Antibody Fv design against 3-methylmercaptopropionyl-CoA ligase

The target was bacterial 3-methylmercaptopropionyl-CoA ligase, possibly just one domain of the enzyme.

Target sequence: MIISGGENVYSAEVELALLKHPDIAMAAVVGAPDEKWGERVTALIVPKQGAALTEGEIQSHCRELLAGYKVPKTVLFEAALPLTPSGKVQKGPLRERLRHQ

Starting Fv: VH: QVQLQQPGTELVNPGASLKMSCKTSGYNFTWYHTHWVKQTPGQGLEWIGAILPVLGVISYSQKFKGKATLTTDTSSSTAYMQLSSLTSEDSAVYYCARYKHHSLDYWGQGTSVTVSS VL: QIVLTQSPSSLAVSVGEKVTLSCKSSQSLYIELFKDNYLAWYQQKSGRSPKLLLHWASTRASGVPDRFTGSGSGTDFTLTISSVKAEDLAVYYCQQSYTDVWTFGGGTKLEIK

Structure prediction before any mutation:
Amino acid sequence: MIISGGENVYSAEVELALLKHPDIAMAAVVGAPDEKWGERVTALIVPKQGAALTEGEIQSHCRELLAGYKVPKTVLFEAALPLTPSGKVQKGPLRERLRHQ
Amino acid sequence: QVQLQQPGTELVNPGASLKMSCKTSGYNFTWYHTHWVKQTPGQGLEWIGAILPVLGVISYSQKFKGKATLTTDTSSSTAYMQLSSLTSEDSAVYYCARYKHHSLDYWGQGTSVTVSS
Amino acid sequence: QIVLTQSPSSLAVSVGEKVTLSCKSSQSLYIELFKDNYLAWYQQKSGRSPKLLLHWASTRASGVPDRFTGSGSGTDFTLTISSVKAEDLAVYYCQQSYTDVWTFGGGTKLEIK
Repeated sequence: MIISGGENVYSAEVELALLKHPDIAMAAVVGAPDEKWGERVTALIVPKQGAALTEGEIQSHCRELLAGYKVPKTVLFEAALPLTPSGKVQKGPLRERLRHQ
Repeated sequence: QVQLQQPGTELVNPGASLKMSCKTSGYNFTWYHTHWVKQTPGQGLEWIGAILPVLGVISYSQKFKGKATLTTDTSSSTAYMQLSSLTSEDSAVYYCARYKHHSLDYWGQGTSVTVSS
Repeated sequence: QIVLTQSPSSLAVSVGEKVTLSCKSSQSLYIELFKDNYLAWYQQKSGRSPKLLLHWASTRASGVPDRFTGSGSGTDFTLTISSVKAEDLAVYYCQQSYTDVWTFGGGTKLEIK
């Protein structure tokens, strides 16, 4: 659970909405440290091969599916995400990376 | 053309349940929330809840949890609301409406429900 | 639960007058990412379904005349009718969509003298 601006945001709900986008291969949602919000809702996106996605397109997609405060304020595009042996995204390394900016 | 079609009237007995329909056309039903709104005669609008088929998400007003149940049939582009354990306080007009841009841009004509005393 | 308080509860005006209707929210409806307020206004004429007038506080829905304008941000919002017509006899509702749980204001009844 992410607490952003005093609101609860469940990463699984945001990830479900992201994965409905046809050009997203993988998505992870974490809270990053933020001076204004406490935590900043941050999406890390692996696009499908050949897809051209922008932060604005991802945010517009989420805006129509989710309440506005749940929409990722930051979208980062990645070549890959760290996985467990079972194929699940490891969020610990992602949170740690974002703490160091 | 976007349309939401509702049955016009329902007369029901106290204690019964009623399942009312909202048949939609003219848009991609699966990707839009359908909202339900109650209006007692001479009263304001009360939001009941909403359902979004693409995510399988349902939200209810606290007042209507346990009273209303929202479902859909995506093959027929139809939203349903079931009201349980009807009383005279449930006598009202019930609207379905389409979500767009965090508002309700198309409304059904409403179903007038009368619970006989 | 976000409470919307509309004022006045009713008013009567003459054709051609300017009308200002208030909607106050118990918490801010502003979303900084989009720089929008998640508030809508509806008009409901007797015996009819509500009609959307404005979304995101100030954006007119399709087919809504220019005399209807919305303003305000955060917790305080207004609907203005710049020159009232006889056909504007209705109840006007505000509605918030800031969370997954929506609420309506209690409504303002506009009567024409």

The site was mostly helical, running across Glu13 to Lys20 and Gln59 to Lys73, with Glu7 on a strand and Lys36 and Trp37 in a loop. All structures and binding effects here were predicted by computer, and none was measured. Binder residues carry H: or L: for the heavy or light chain, and unprefixed residues belong to the target. Numbering is sequential along each chain. Each round mutated the best design so far, the incumbent, and was compared with it.

Round 1. H:L52M replaced a CDR-H2 leucine that rested against Leu65. The mutation was predicted to be strongly deleterious. No reliable binding pose emerged, so new contacts could not be read. Methionine is also hydrophobic, which suggested that leucine's branched shape mattered beside Leu65.

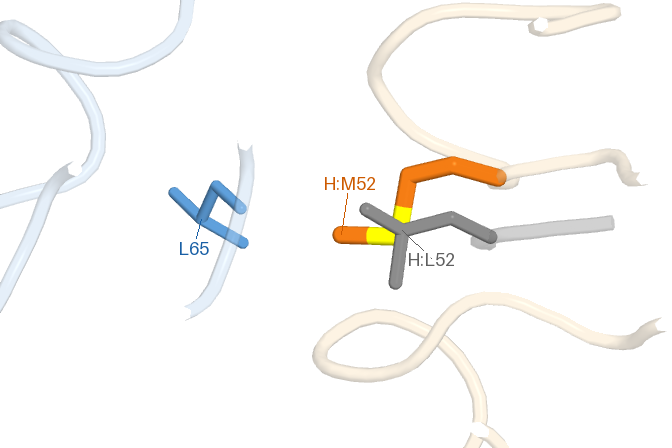
H:L52M beside Leu65, with the old side chain in gray, the new one in orange and target residues in blue. These views use one predicted model apiece and draw its polar contacts as dashes; the description keeps to bonds found in a majority of the models.

Round 2. H:V57T in CDR-H2 was paired with L:Y30F in CDR-L1, where neither original residue touched the target consistently. The pair ranked higher and became the incumbent. H:Thr57 grazed Glu13, while L:Phe30 formed no stable contact. A hydroxyl may have suited that acidic neighbor better than a methyl group, but neither mutation could be credited separately.

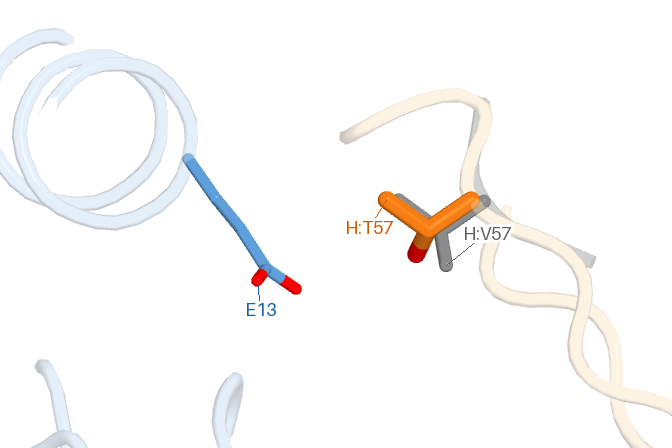
H:V57T with target Glu13.

Round 3. H:H33L changed a CDR-H1 histidine lying against Leu65, and H:L55R changed a CDR-H2 leucine seated on Leu16, Ala17 and Lys20. This variant was far inferior by the score and was dropped. It could not be placed reliably on the target. Arginine would bring a long, positive side chain to a largely nonpolar patch beside a lysine, though losing the histidine could also have been responsible.

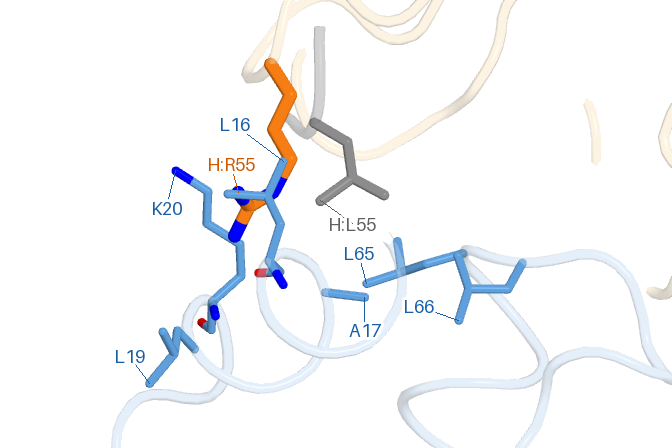
H:L55R, laid onto the incumbent's pose, near Leu16, Ala17, Lys20 and Leu65.

Round 4. H:L55F altered the same leucine on Leu16, Ala17 and Lys20, while L:T99N altered a CDR-L3 threonine touching Tyr69. The pair ranked much lower, leaving the incumbent in place. Again the binding pose was uncertain. A bulky ring on the helix or a more polar group against Tyr69 might have been the cause.

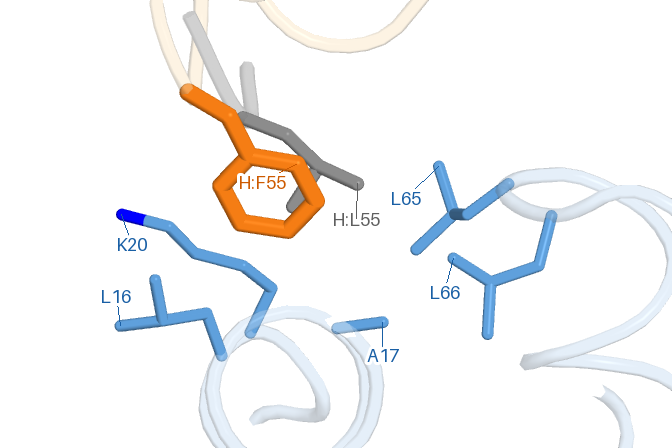
H:L55F near Leu16, Ala17, Lys20, Leu65 and Leu66.

Round 5. H:H101D replaced a CDR-H3 histidine that had hydrogen-bonded to Glu64 at the start but only brushed it in the incumbent. The modelled interface deteriorated, and the histidine stayed. H:Asp101 made a backbone hydrogen bond with Glu64 but also brought two negative charges close together. Their repulsion probably outweighed the bond.

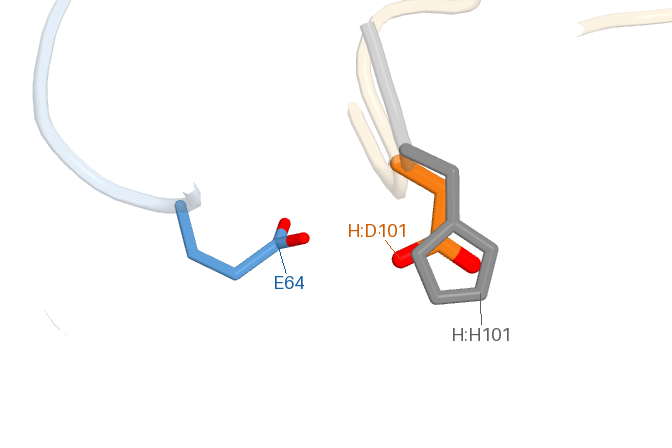
H:H101D with target Glu64.

Round 6. H:Y32S shrank a CDR-H1 tyrosine that had no persistent target contact. The mutation was predicted to be beneficial and was carried forward. Serine made no lasting contact either, so the contacts did not explain the gain. Removing the ring may have helped the loop position its neighbors, H:Trp31 and H:His33.

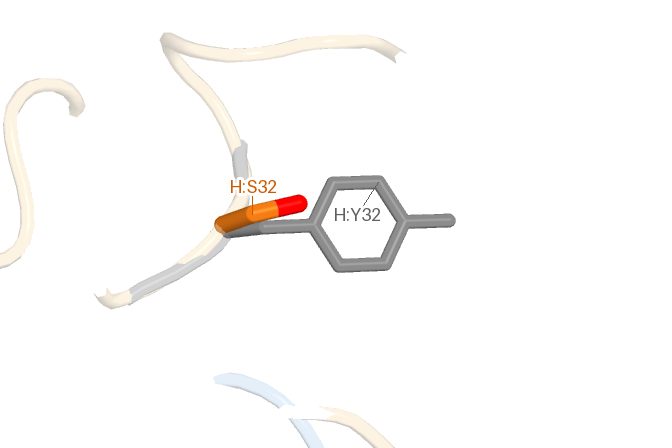
H:Y32S, with no target residue close enough to be drawn.

Round 7. L:Y98I replaced a CDR-L3 tyrosine that lightly touched Glu7, Ala67, Gly68 and Tyr69. The variant ranked lower and was set aside. Isoleucine kept the faint contacts except that with Glu7, and L:Ile31 lost its packing against Gly68. The tyrosine may have been supporting CDR-L1 as well as reaching toward the target.

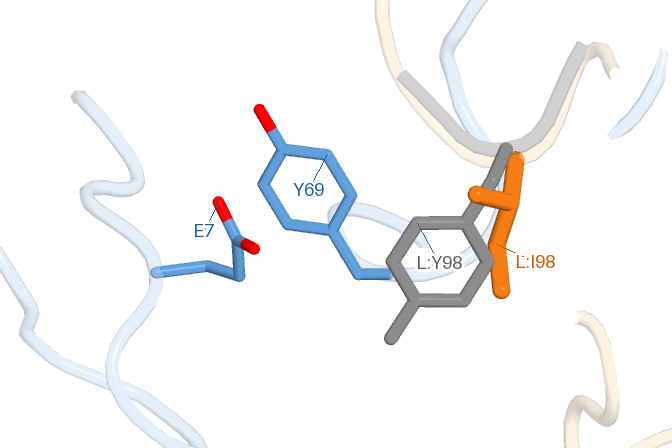
L:Y98I with target Glu7 and Tyr69.

Round 8. H:L55F was tried alone, again replacing the leucine on Leu16, Ala17 and Lys20. The prediction was strongly deleterious, and leucine was retained. No dependable pose was found, probably because the rigid ring fitted poorly against the helix. This mutation could therefore account for round 4, leaving the effect of L:T99N unknown.

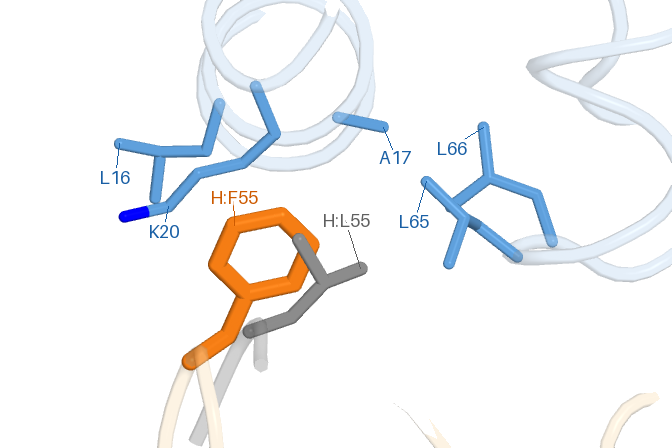
H:L55F near Leu16, Ala17, Lys20, Leu65 and Leu66.

Round 9. H:T30S removed a methyl group from a CDR-H1 residue with no regular target contact. It was predicted to be neutral, and the incumbent stood. Serine likewise did not engage the target, and this conservative exchange apparently disturbed little.

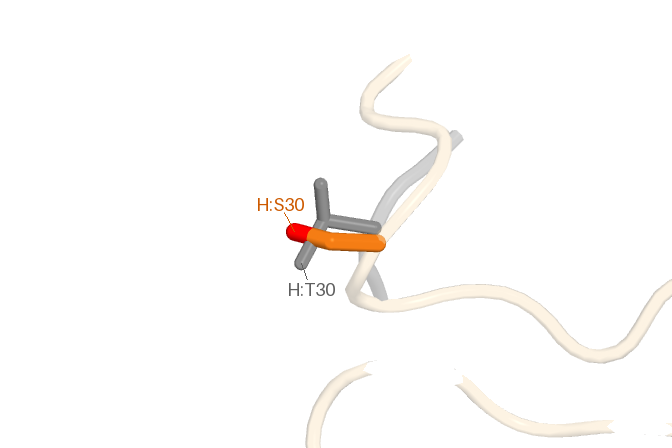
H:T30S, with no target residue within drawing range.

Round 10. L:D100F replaced a CDR-L3 aspartate that formed a salt bridge with Lys70 while lying near the like-charged Glu13. The modelled interface deteriorated sharply, so the aspartate was kept. Phenylalanine settled against Leu66 and Ala67, but the salt bridge was gone, as were the contacts of H:Leu55 with Lys20 and L:Ile31 with Tyr69. The new packing and any relief from Glu13 seemingly could not repay losses across both chains.

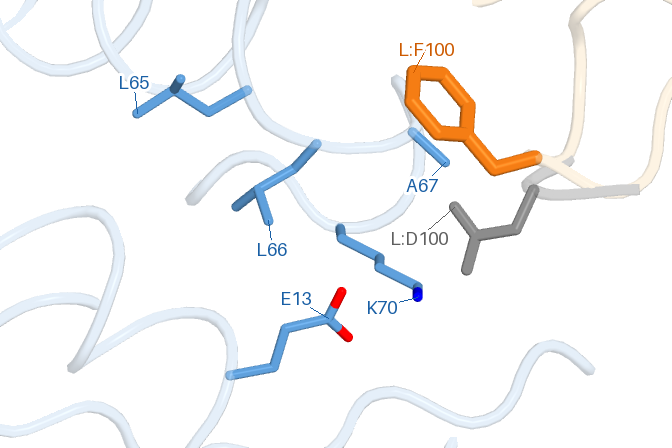
L:D100F among Glu13, Leu65, Leu66, Ala67 and Lys70.

Round 11. H:L55I swapped the leucine on Leu16, Ala17 and Lys20 for its isomer, and L:Q27D replaced a CDR-L1 glutamine that skimmed Glu7. The pair was inferior by the score and was not adopted. H:Ile55 touched the same target residues, whereas L:Asp27 had no consistent contact. Either the altered branching or an acid in the vicinity of Glu7 could have been the cost.

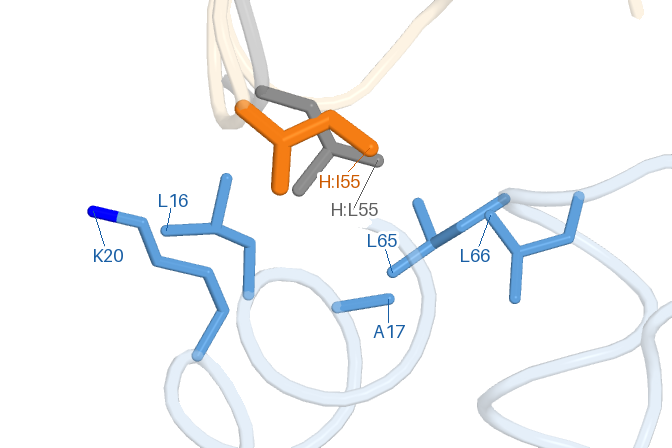
H:L55I near Leu16, Ala17, Lys20, Leu65 and Leu66.

Round 12. L:E32I replaced a CDR-L1 glutamate that formed a salt bridge with Lys36 and leaned on Trp37. The incumbent survived, as the variant ranked lower. Isoleucine kept the Trp37 contact, but its aliphatic packing apparently did too little to offset the lost charge pair.

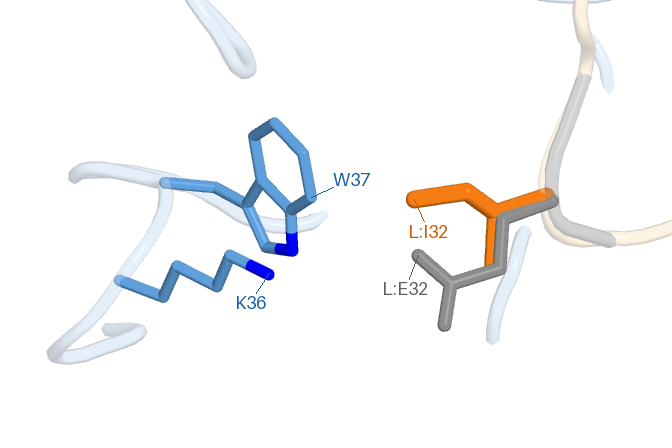
L:E32I with target Lys36 and Trp37.

Round 13. H:W31E exchanged a CDR-H1 tryptophan spanning Lys20, His61 and Leu65 for an acid. The result was far inferior by the score and was discarded. Glutamate just reached Leu65 and formed no salt bridge with Lys20. The broad indole surface, which could cover both helices at once, was probably what this position needed.

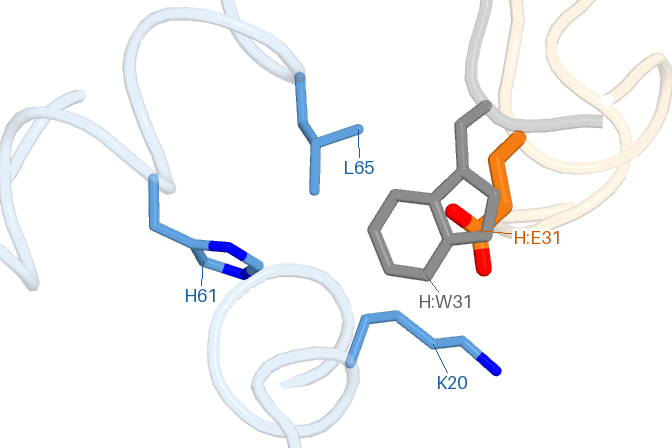
H:W31E with target Lys20, His61 and Leu65.

Round 14. H:Y99Q replaced a CDR-H3 tyrosine in marginal contact with Arg63 and Glu64. The modelled interface improved, and this variant became the incumbent. Glutamine had no sustained target contact, so no new interaction accounted for the gain. The smaller, flexible side chain may have eased crowding near the helix.

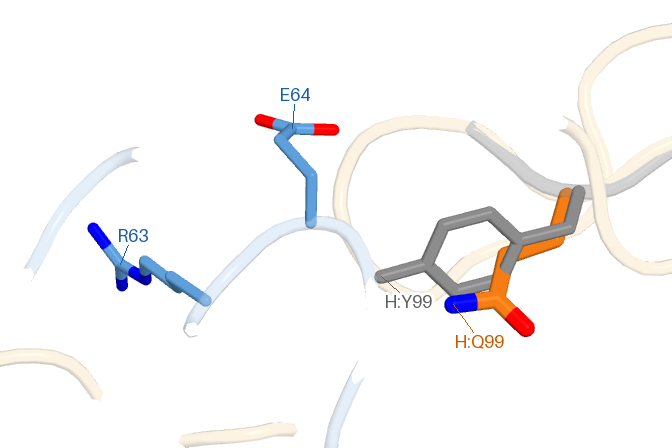
H:Y99Q with target Arg63 and Glu64.

Round 15. L:E32Y replaced the CDR-L1 glutamate, whose only firm contact by then was its salt bridge with Lys36. The predicted effect was neutral, and glutamate remained. Tyrosine lay against Trp37, and L:Leu33 regained a contact with Lys73 seen in the starting design. Aromatic packing and that contact seemed to compensate for the salt bridge, as isoleucine's packing had not.

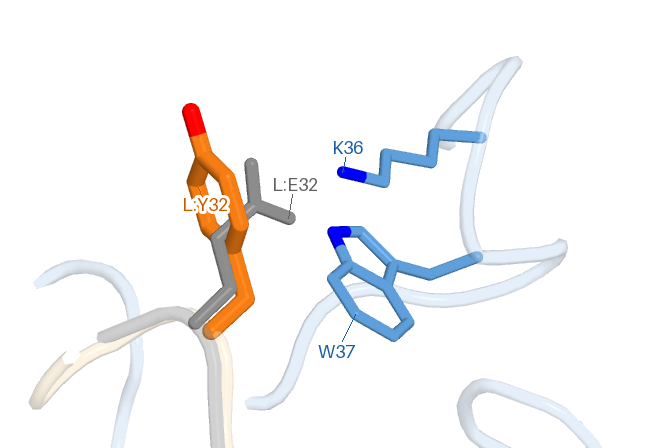
L:E32Y with target Lys36 and Trp37.

The best design overall came from round 14 and carried H:Y32S, H:V57T, H:Y99Q and L:Y30F. It ranked far higher than the start, and its interface was predicted with confidence.

Final Fv: VH: QVQLQQPGTELVNPGASLKMSCKTSGYNFTWSHTHWVKQTPGQGLEWIGAILPVLGTISYSQKFKGKATLTTDTSSSTAYMQLSSLTSEDSAVYYCARQKHHSLDYWGQGTSVTVSS VL: QIVLTQSPSSLAVSVGEKVTLSCKSSQSLFIELFKDNYLAWYQQKSGRSPKLLLHWASTRASGVPDRFTGSGSGTDFTLTISSVKAEDLAVYYCQQSYTDVWTFGGGTKLEIK

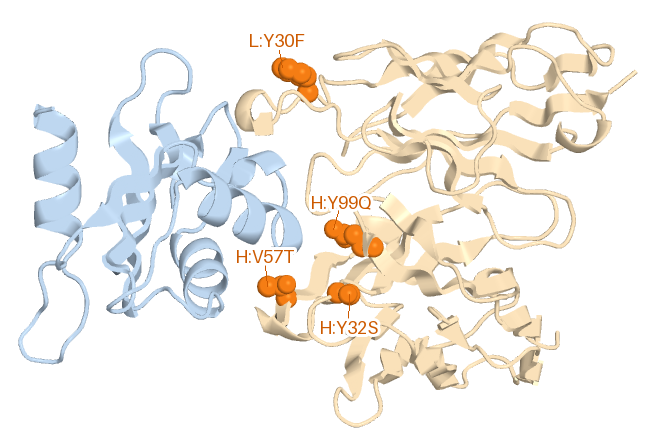
The final complex, with the target in pale blue, the binder in pale orange and side chains that differ from the start as orange spheres.

Overall, the predictions favored keeping the main contacts and adjusting their surroundings, since all retained mutations lay at positions with little or no target contact. On the heavy chain they favored closely fitting hydrophobic side chains: a broad aromatic at H:31 over Lys20, His61 and Leu65, leucine at H:52 against Leu65, and leucine at H:55 on Leu16, Ala17 and Lys20. Smaller polar residues were preferred to tyrosine at H:32 and H:99.

On the light chain they favored an acid at L:100 for Lys70, tyrosine at L:98, and either glutamate for Lys36 or tyrosine for Trp37 at L:32. The final model also held Arg63 through a salt bridge from L:Asp36, hydrogen bonds from L:Tyr38 and H:His102 (the latter to its backbone), and packing from L:Phe34 and L:Trp56. L:Ile31 and L:Leu33 added nonpolar contact around Tyr69 and Val71, though none of these residues was varied.

The predictions disfavored methionine at H:52, phenylalanine at H:55 or L:100, isoleucine at L:32 or L:98, an acid at H:101 beside Glu64, and trading the tryptophan at H:31 for glutamate.